The target is an ABC transporter periplasmic protein from Bacteria, and the chain modelled, possibly one domain of it, is: MSDRLKAIPAEKRVRAYMANPELTTYGSGKYTGLMMAHAGAVNVAASTIQGFKTVAMEQVIAWNPQVIFVQDRYPSVVNEIMTSPQWQVIDAVKYHRVYLMPDYAKAWGYPMPEAMGIGELWMAKKLYPQKFTDVDMRKVADDWYQRFYRTHYQGID
The first baseline is a 72-residue minibinder: MSWKELEEMHEDLAELVPSRKDKKEAKKMAKELLKILYKELKTTNNPEKKAALKSMIKDAKEMLKVIEKIIE

Predicted complex (target, then binder):
């Protein structure tokens, strides 16, 4: 994974925003921001926000992220972003690049630290789909769930 | 407790577990977070908040299992 991402010039890296309820987001110094960086994103909040903070909608518009990620527990945030007029000017919304994260896409390696890799791979494929055409995320997730839970993965990809 | 406070507590726990540093503090934080999450779950009428709380409870329980199993 890192070899494919290293080849991307800094100016070509996808700018991403982590959306949470009530316009809260992760900036620098948090694992959610680190996960986005490992997946090859530029976290739009990282230069301005340290930690977990509330931001103004005007700030999100000014950042104009190309991709928006929403944690799996907040599907209503995806619906709000895709339907509210204020969000319609943002590139991520215009081009339908607002993604609900699957259960395995956790910054903290849920349920094991080894799982951080598959979450970052999912995110990298969302950011750079042309660079990961050989990756089947449903297969990757199913294999991992069988190894650690002895069950099949039944969530989204 | 606000969404921001719940989310921040959850992320703080999530950052402590992978470090495998200070098993006692991680266990204490996980148990305290679960207590708060169950209390919030019983007092809210908002279905979206209920769903998010259930997800956070699931995650916190798995983190507690990781703390107890891997470190021992």
């Amino acid at each position: 994974m890192s070899d494919r991402l290293k080849a991307i010039p800094a100016e070509k890296r996808v700018r991403a925003y982590m959306a949470n309820p009530e316009l809260t987001t992760y900036g620098s110094g948090k694992y959610t921001g680190l996960m986005m960086a490992h997946a090859g994103a530029v976290n739009v909040a990282a230069s301005t926000i340290q930690g977990f903070k509330t931001v103004a909608m005007e700030q999100v518009i000014a950042w104009n992220p190309q991709v928006i990620f929403v944690q799996d527990r907040y599907p209503s945030v995806v619906n709000e972003i895709m339907t509210s007029p204020q969000w319609q000017v943002i590139d991520a919304v215009k081009y339908h690049r607002v993604y609900l994260m699957p259960d395995y896409a956790k910054a903290w390696g849920y349920p094991m630290p080894e799982a951080m890799g598959i979450g970052e791979l999912w995110m990298a494929k969302k950011l750079y789909p042309q660079k990961f055409t050989d990756v089947d995320m449903r297969k990757v997730a199913d294999d991992w769930y069988q190894r650690f839970y002895r069950t099949h993965y039944q969530g989204i990809d | 407790m606000s969404w921001k406070e719940l989310e921040e507590m959850h992320e703080d726990l999530a950052e402590l577990v992978p470090s495998r540093k200070d098993k006692k503090e991680a266990k204490k934080m996980a148990k305290e977070l679960l207590k708060i999450l169950y209390k919030e779950l019983k007092t809210t009428n908002n279905p979206e908040k209920k769903a998010a709380l259930k997800s956070m409870i699931k995650d916190a329980k798995e983190m507690l299992k990781v703390i107890e199993k891997i470190i021992e």
Nothing here was tested in an assay: the structures and every effect on binding are model predictions.

## Step 1: E11→K, M56→E, D59→P

Scored together, the E11→K, M56→E and D59→P substitutions are predicted to be strongly detrimental, so the baseline stands. In the baseline, E11 on the binder's helix 1 lies against the target's Y26 and hydrogen-bonds to T32 and to the backbone of Y31 and T32. On helix 3, M56 rests on the target's R73, while D59 forms salt bridges with R73 and K106 and touches W108. With all three replaced, the model no longer places the binder reliably, so there are no new contacts to read. Reversing the charge at 11 and putting a helix-breaking proline at 59 could each plausibly do harm, but the shares cannot be separated.

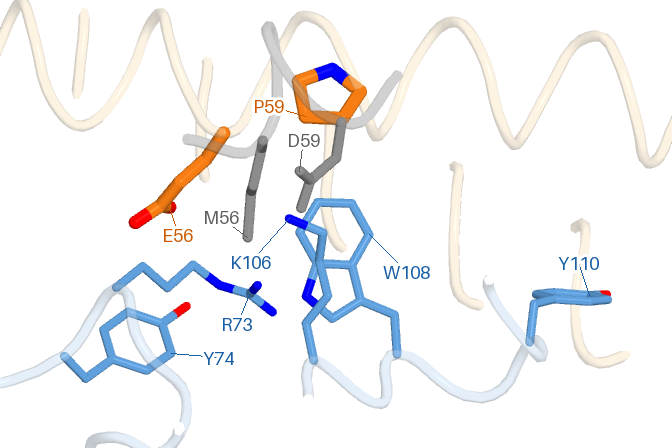
Binder substitutions M56→E and D59→P near target residues R73, Y74, K106, W108 and Y110, with the old side chain in gray, the new one in orange and the target in blue. Each close-up shows one of several predicted models, with close polar atoms joined by dashes; a bond that most other predictions lack is treated as absent in the text.

## Step 2: E7→D

The E7→D variant is predicted to bind the target worse, and the baseline is kept. E7, on helix 1, makes a salt bridge with the target's R73, hydrogen-bonds to Y26, Q71 and Y74, and lies against Y26, F52 and Y74. Aspartate has the same charge on a shorter side chain. It keeps the salt bridge, the hydrogen bond to Y74 and the contact with F52 and Y74, but loses Y26 and Q71. Elsewhere, the binder's K4 leaves K53 and its D59 gives up the salt bridge with R73. The likely reason is lost reach: the shorter acid covers less of the target's surface and brings nothing new in exchange.

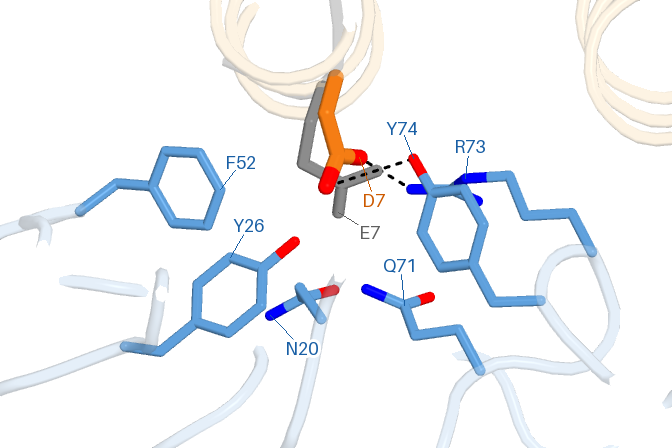
Binder substitution E7→D among target residues N20, Y26, F52, Q71, R73 and Y74.

## Step 3: D12→L, A14→S, D59→S

For the D12→L, A14→S, D59→S variant, the predicted strength of binding shrinks, and the baseline does not change. On helix 1, D12 has a salt bridge with the target's K30, and leucine there finds no lasting partner. A14 and its serine replacement both sit against W108. On helix 3, D59 loses its salt bridges with R73 and K106, and serine keeps only the contact with W108. The binder's H10 gains a hydrogen bond to R73, but E11 loses its bonds to the backbone of Y31 and T32. Giving up two acids that face basic target residues probably contributes, though no single substitution can be held responsible.

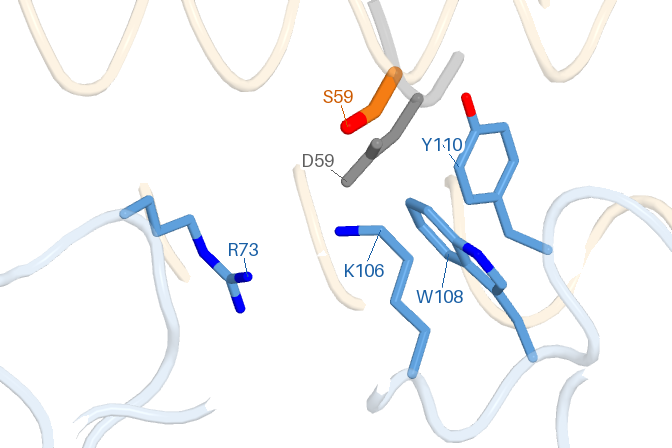
Binder substitution D59→S near target residues R73, K106, W108 and Y110.

## Step 4: E15→A

The E15→A mutation is predicted to compromise affinity for the target, and the baseline remains in place. E15 sits on helix 1, where it forms a salt bridge with the target's K30, hydrogen-bonds to the backbone of Y31 and lies against both residues. Alanine has neither the charge nor the length for this and only grazes Y31. The binder's E8 takes up a salt bridge with K30, which evidently does not make up the loss in the model. The simplest inference is that this spot, next to a lysine, favors an acid long enough to reach it.

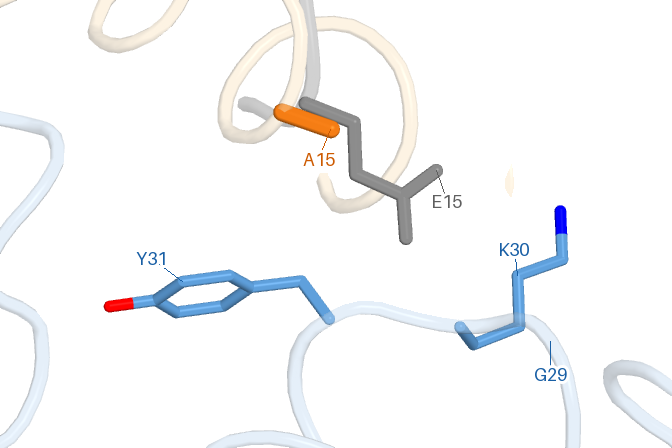
Binder substitution E15→A beside target residues G29, K30 and Y31.

## Step 5: M56→Q

Scored alone, the M56→Q variant is predicted to be strongly detrimental, and the baseline holds. M56 is on helix 3, resting on the target's R73. Glutamine is close to methionine in length and touches the same arginine, so the listed contacts do not account for so large a drop. What does change is polarity: an amide replaces a greasy thioether. A tentative reading is that position 56 is a poor place for a polar group.

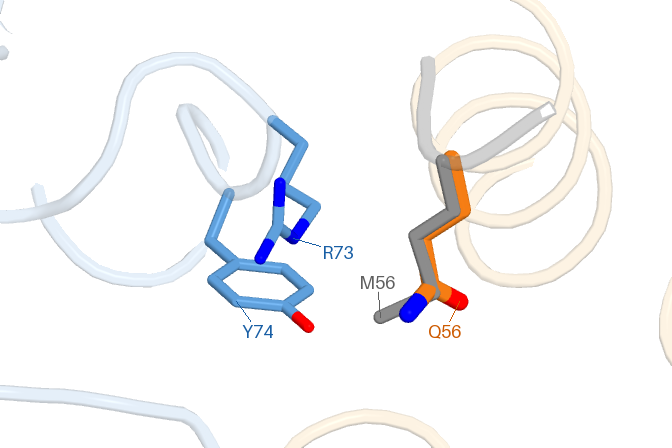
Binder substitution M56→Q near target residues R73 and Y74.

## Step 6: K4→L

The K4→L variant is predicted to bind the target less well, so the baseline stays as it is. K4, near the start of helix 1, lies along the target's T24, F52 and K53, and leucine covers the same three residues. The differences appear elsewhere: the binder's E8 moves off F52, and E15 loses its salt bridge with K30. Leucine also removes a positive charge and the ability to hydrogen-bond, which may matter beside a polar residue such as T24. The contacts at position 4 itself do not explain the result.

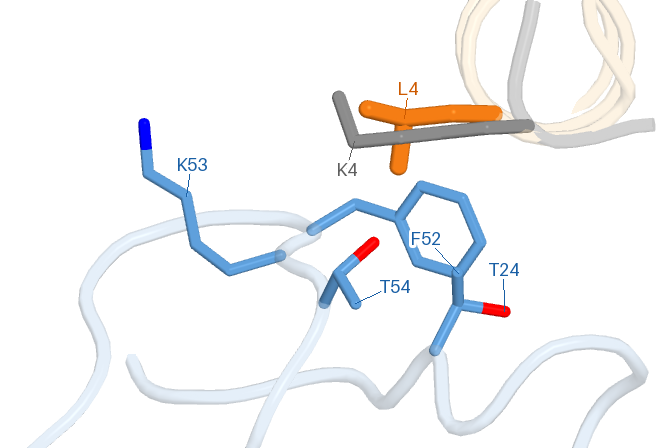
Binder substitution K4→L near target residues T24, F52, K53 and T54.

## Step 7: H10→Y

For the H10→Y variant, the predicted strength of binding grows, and this design becomes the baseline. H10, on the inward side of helix 1, has only marginal contact with the target's R73 and W108. Tyrosine lies against both and hydrogen-bonds to both. There is a price: the binder's E11 loses its bond to the backbone of Y31, and D59 loses its salt bridge with R73. The gain plausibly comes from a larger aromatic ring that also carries a hydroxyl, which suits a neighborhood made of an arginine and a tryptophan.

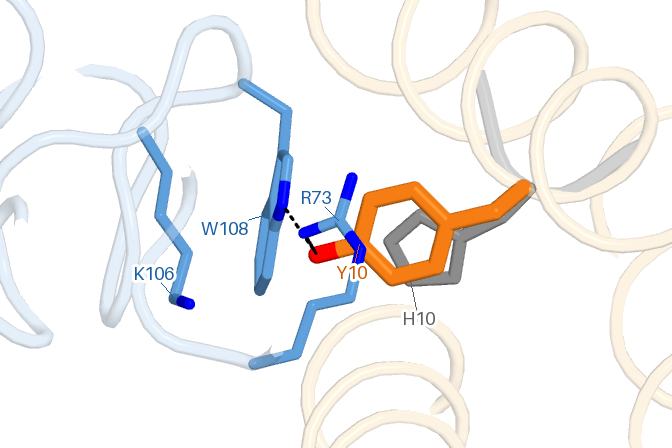
Binder substitution H10→Y near target residues R73, K106 and W108.

## Step 8: V17→T

The V17→T mutation is predicted to compromise affinity for the target severely, and the baseline, now carrying Y10, is retained. V17 lies late in helix 1 and just reaches the target's P113; threonine makes no lasting contact. The two side chains are similar in size, but threonine is more polar. Other parts of the interface weaken: the binder's E8 leaves F52, Y10 loses its hydrogen bond to R73, and E15 loses its salt bridge with K30. Direct contacts at position 17 are too slight to explain a large loss. The residue may matter more to the binder's own packing, but the contacts cannot show that.

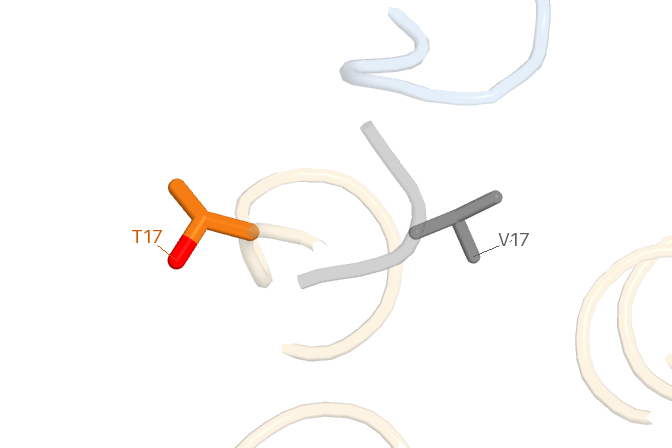
Binder substitution V17→T, with the old binder laid onto the new pose and no target residue close enough to be drawn.

## Step 9: W3→M

Scored against the baseline, the W3→M variant is predicted to be strongly detrimental, and it is not carried forward. W3, near the start of helix 1, covers the target's P21, E22 and Y74. Methionine keeps only Y74, and the whole binder shifts in its modelled pose. The binder's K4 comes away from F52, and E7 loses both its hydrogen bond to Y26 and its contact there. D59 regains a salt bridge with R73, without rescuing the prediction. A slim, flexible side chain probably cannot replace the broad aromatic surface at this end of the helix.

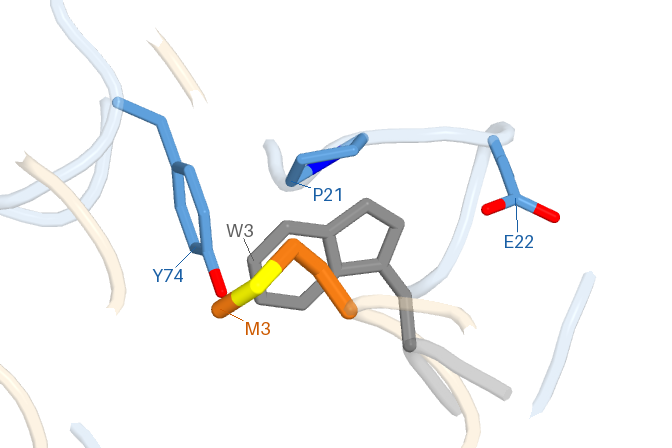
Binder substitution W3→M near target residues P21, E22 and Y74.

## Step 10: E11→W, R20→F, M56→Q

The E11→W, R20→F, M56→Q variant is predicted to bind the target far worse, leaving the baseline untouched. E11 lies against the target's Y26 and hydrogen-bonds to T32 and its backbone; R20, in the loop after helix 1, has a salt bridge with E114; M56 touches R73. With the three replacements, the model gives no dependable placement, so the new contacts are unknown. M56→Q alone was already predicted to be very harmful in the starting design and may account for much of this. What the tryptophan and phenylalanine add cannot be told.

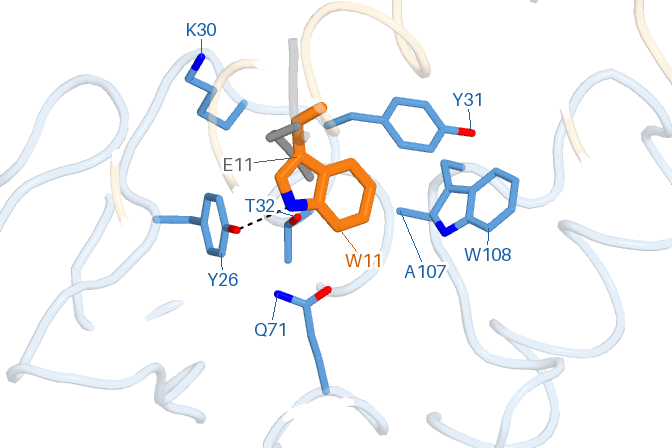
Binder substitution E11→W near target residues Y26, K30, Y31, T32, Q71, A107 and W108.

## Step 11: A14→V

For the A14→V variant, the predicted strength of binding shrinks, and the baseline persists. A14 sits in the middle of helix 1, against the target's W108. Valine turns instead to Y31 and A107. The binder's E62 moves onto W108, but Y10 loses its hydrogen bond to R73 and E15 its salt bridge with K30. Valine is bulkier than alanine, and a reasonable inference is that the extra size disturbs a closely fitted stretch of helix, costing neighbors more than the new contacts return.

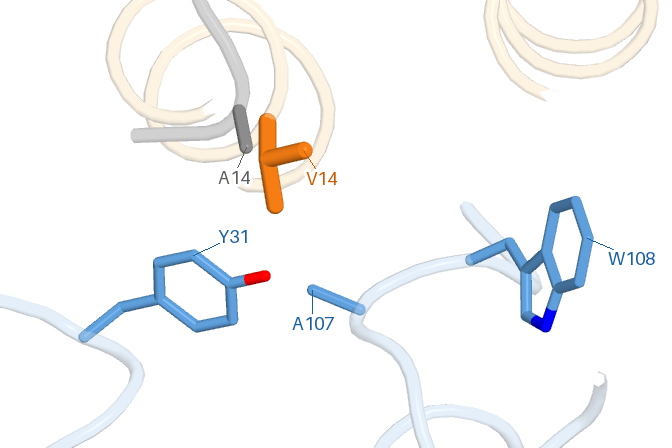
Binder substitution A14→V near target residues Y31, A107 and W108.

## Step 12: M63→L

The M63→L mutation is predicted to compromise affinity for the target, so the baseline is unchanged. M63, on helix 3, lies against the target's W108, and leucine does the same. The binder's I70 gains contact with M112, while Y10 loses its hydrogen bond to R73. Both side chains are greasy, but leucine is branched and methionine is long and flexible, so shape may be what counts. The contacts give only weak support for that.

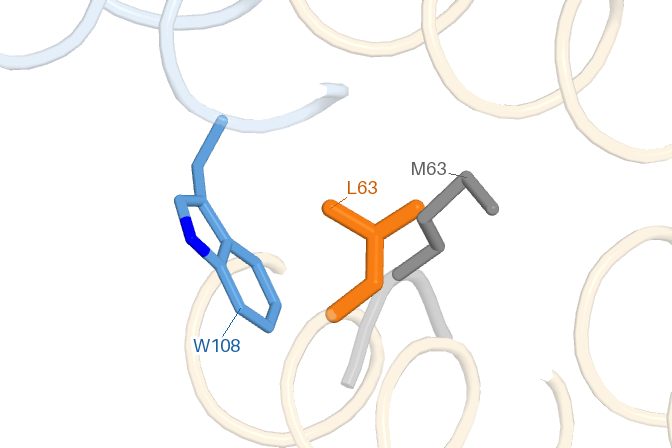
Binder substitution M63→L beside target residue W108.

## Step 13: Y10→M, E15→L, K69→R

Scored as a set, the Y10→M, E15→L and K69→R substitutions are predicted to be detrimental, and the baseline is kept. On helix 1, methionine at 10 loses the hydrogen bonds to the target's R73 and W108 and only skims R73. Leucine at 15 touches Y31 and W108 but cannot keep the salt bridge with K30 or the bond to the backbone of Y31. On helix 3, K69 has no lasting contact, whereas arginine reaches Y153. The lost polar contacts at 10 and 15 are the likeliest cause. E15→A was also predicted to be worse by itself, but the shares within this set remain unknown.

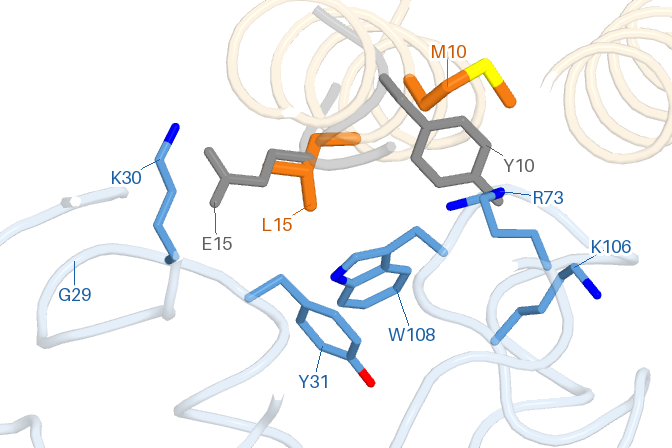
Binder substitutions Y10→M and E15→L near target residues G29, K30, Y31, R73, K106 and W108.

## Step 14: E7→K

The E7→K variant is predicted to bind the target worse, and the baseline goes on without it. In the current baseline, E7 pairs with the target's R73, hydrogen-bonds to Y26 and Y74, and lies against Y26, F52 and Y74. Lysine drops all of these for one salt bridge with E22. Around it, the binder's W3 leaves E22, and K4 leaves T24 and F52, though E11 moves onto F52. A positive charge close to R73 is probably unwelcome, which would explain why the side chain turns away.

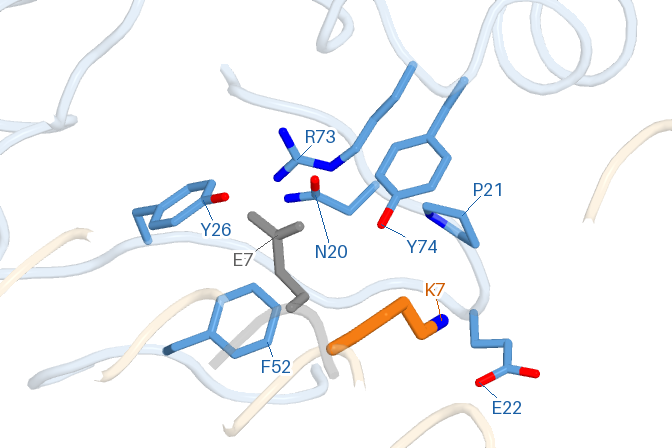
Binder substitution E7→K near target residues N20, P21, E22, Y26, F52, R73 and Y74.

## Step 15: E7→M

For the E7→M variant, the predicted strength of binding grows, and this design is the new baseline. Methionine gives up the salt bridge with the target's R73 and the hydrogen bonds to Y26 and Y74. In return it lies against P21, F52 and Y74. The binder's E11 also gains contact with F52 and E62 with W108, while K4 leaves F52. The apparent lesson is that this patch, lined by a proline and two aromatic residues, rewards a long, greasy side chain more than a charged one.

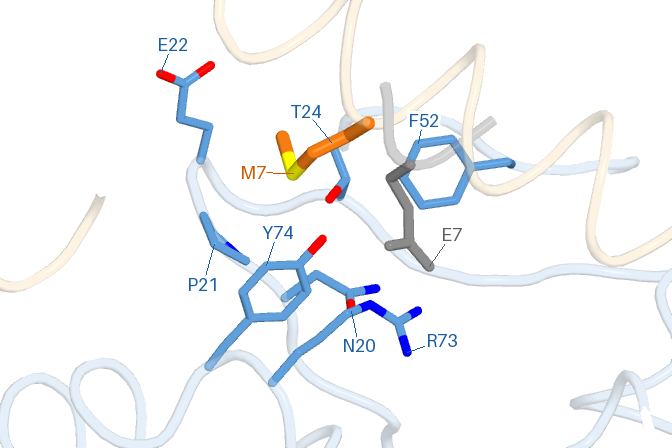
Binder substitution E7→M near target residues N20, P21, E22, T24, F52, R73 and Y74.

## Step 16: M56→K

The M56→K mutation is predicted to compromise affinity for the target severely, and the baseline, with M7 and Y10, is retained. Here M56 makes only light contact with the target's R73 and Y74. With lysine, the model cannot settle the binder on the target, so no replacement contacts can be described. Lysine brings a positive charge toward an arginine, but neutral glutamine also fared very badly at this position. Polarity itself therefore seems the broader problem, with charge repulsion perhaps adding to it.

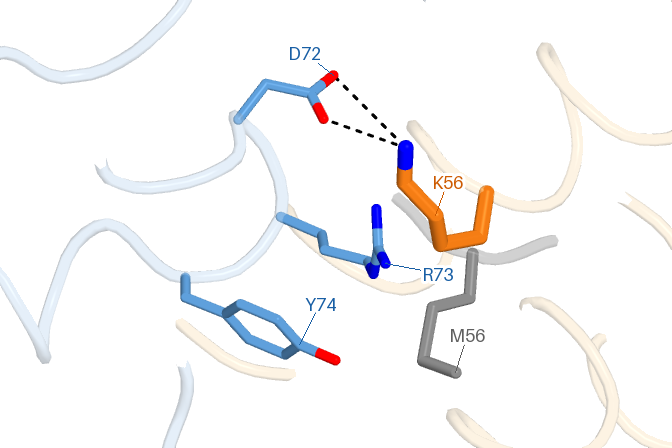
Binder substitution M56→K near target residues D72, R73 and Y74.

## Step 17: W3→F, E48→N, A51→Y

Scored together, the W3→F, E48→N and A51→Y substitutions are predicted to be beneficial, and the combined design becomes the baseline. On helix 1, W3 touches the target's E22 and Y74, while phenylalanine touches P21 and Y74. On helix 3, asparagine at 48 keeps the glutamate's contact with S76. A51 has no lasting contact, but tyrosine in its place lies against R73 and P75. The binder's M7 also reaches E22, and M56 settles on Y74. The new aromatic contact from position 51 is the clearest addition, but the three changes are not tested apart, so none can take the credit.

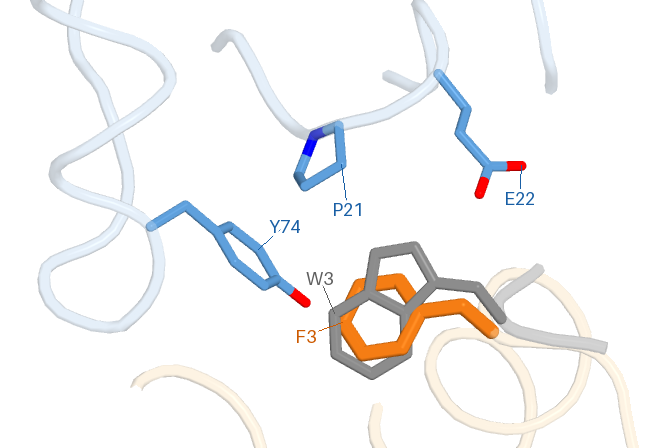
Binder substitution W3→F near target residues P21, E22 and Y74.

## Final design

The last baseline is the best design overall, carrying W3→F, E7→M, H10→Y, E48→N and A51→Y, and it is predicted to bind far better than the starting design: MSFKELMEMYEDLAELVPSRKDKKEAKKMAKELLKILYKELKTTNNPNKKYALKSMIKDAKEMLKVIEKIIE

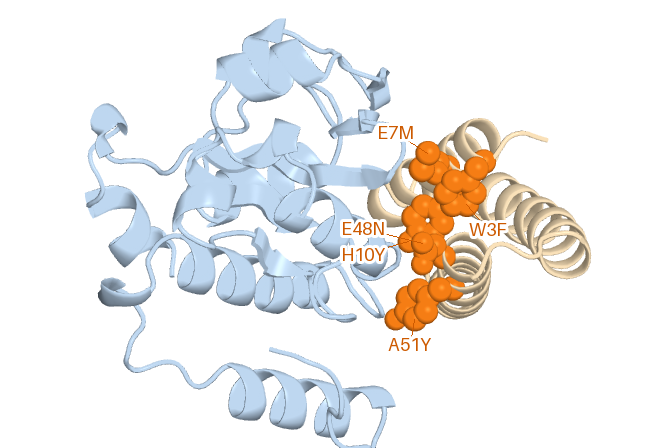
The whole final complex, with the target in pale blue, the binder in pale orange and the side chains that differ from the start as orange spheres.

## What this target wants from a binder

The predictions favor two helices that share the work around the target's R73, Y74 and W108. On helix 1, position 3 wants an aromatic side chain: methionine is much worse than tryptophan, and phenylalanine appears in a successful combination. Position 7 wants a long, greasy side chain against P21, F52 and Y74; methionine is favored over glutamate, while aspartate and lysine fall below it. Position 10 suits tyrosine, which offers a ring and a hydroxyl to R73 and W108. Position 14 should stay small, and position 15 should keep its glutamate for K30 and Y31. Lysine at 4 and valine at 17 are also best kept, although their contacts do not fully explain why.

On helix 3, position 56 should remain methionine, since every polar replacement tried there, alone or in combination, is predicted to be far worse. Methionine is also preferred at 63, against W108. Tyrosine at 51 looks promising but is unproven alone. The acids at 11 and 59 face useful partners, yet they were changed only alongside other residues, so the case for keeping them is weaker.

The things to avoid are polar groups at 56, positive charge at 7 near R73, added bulk at 14, and loss of the acid at 15.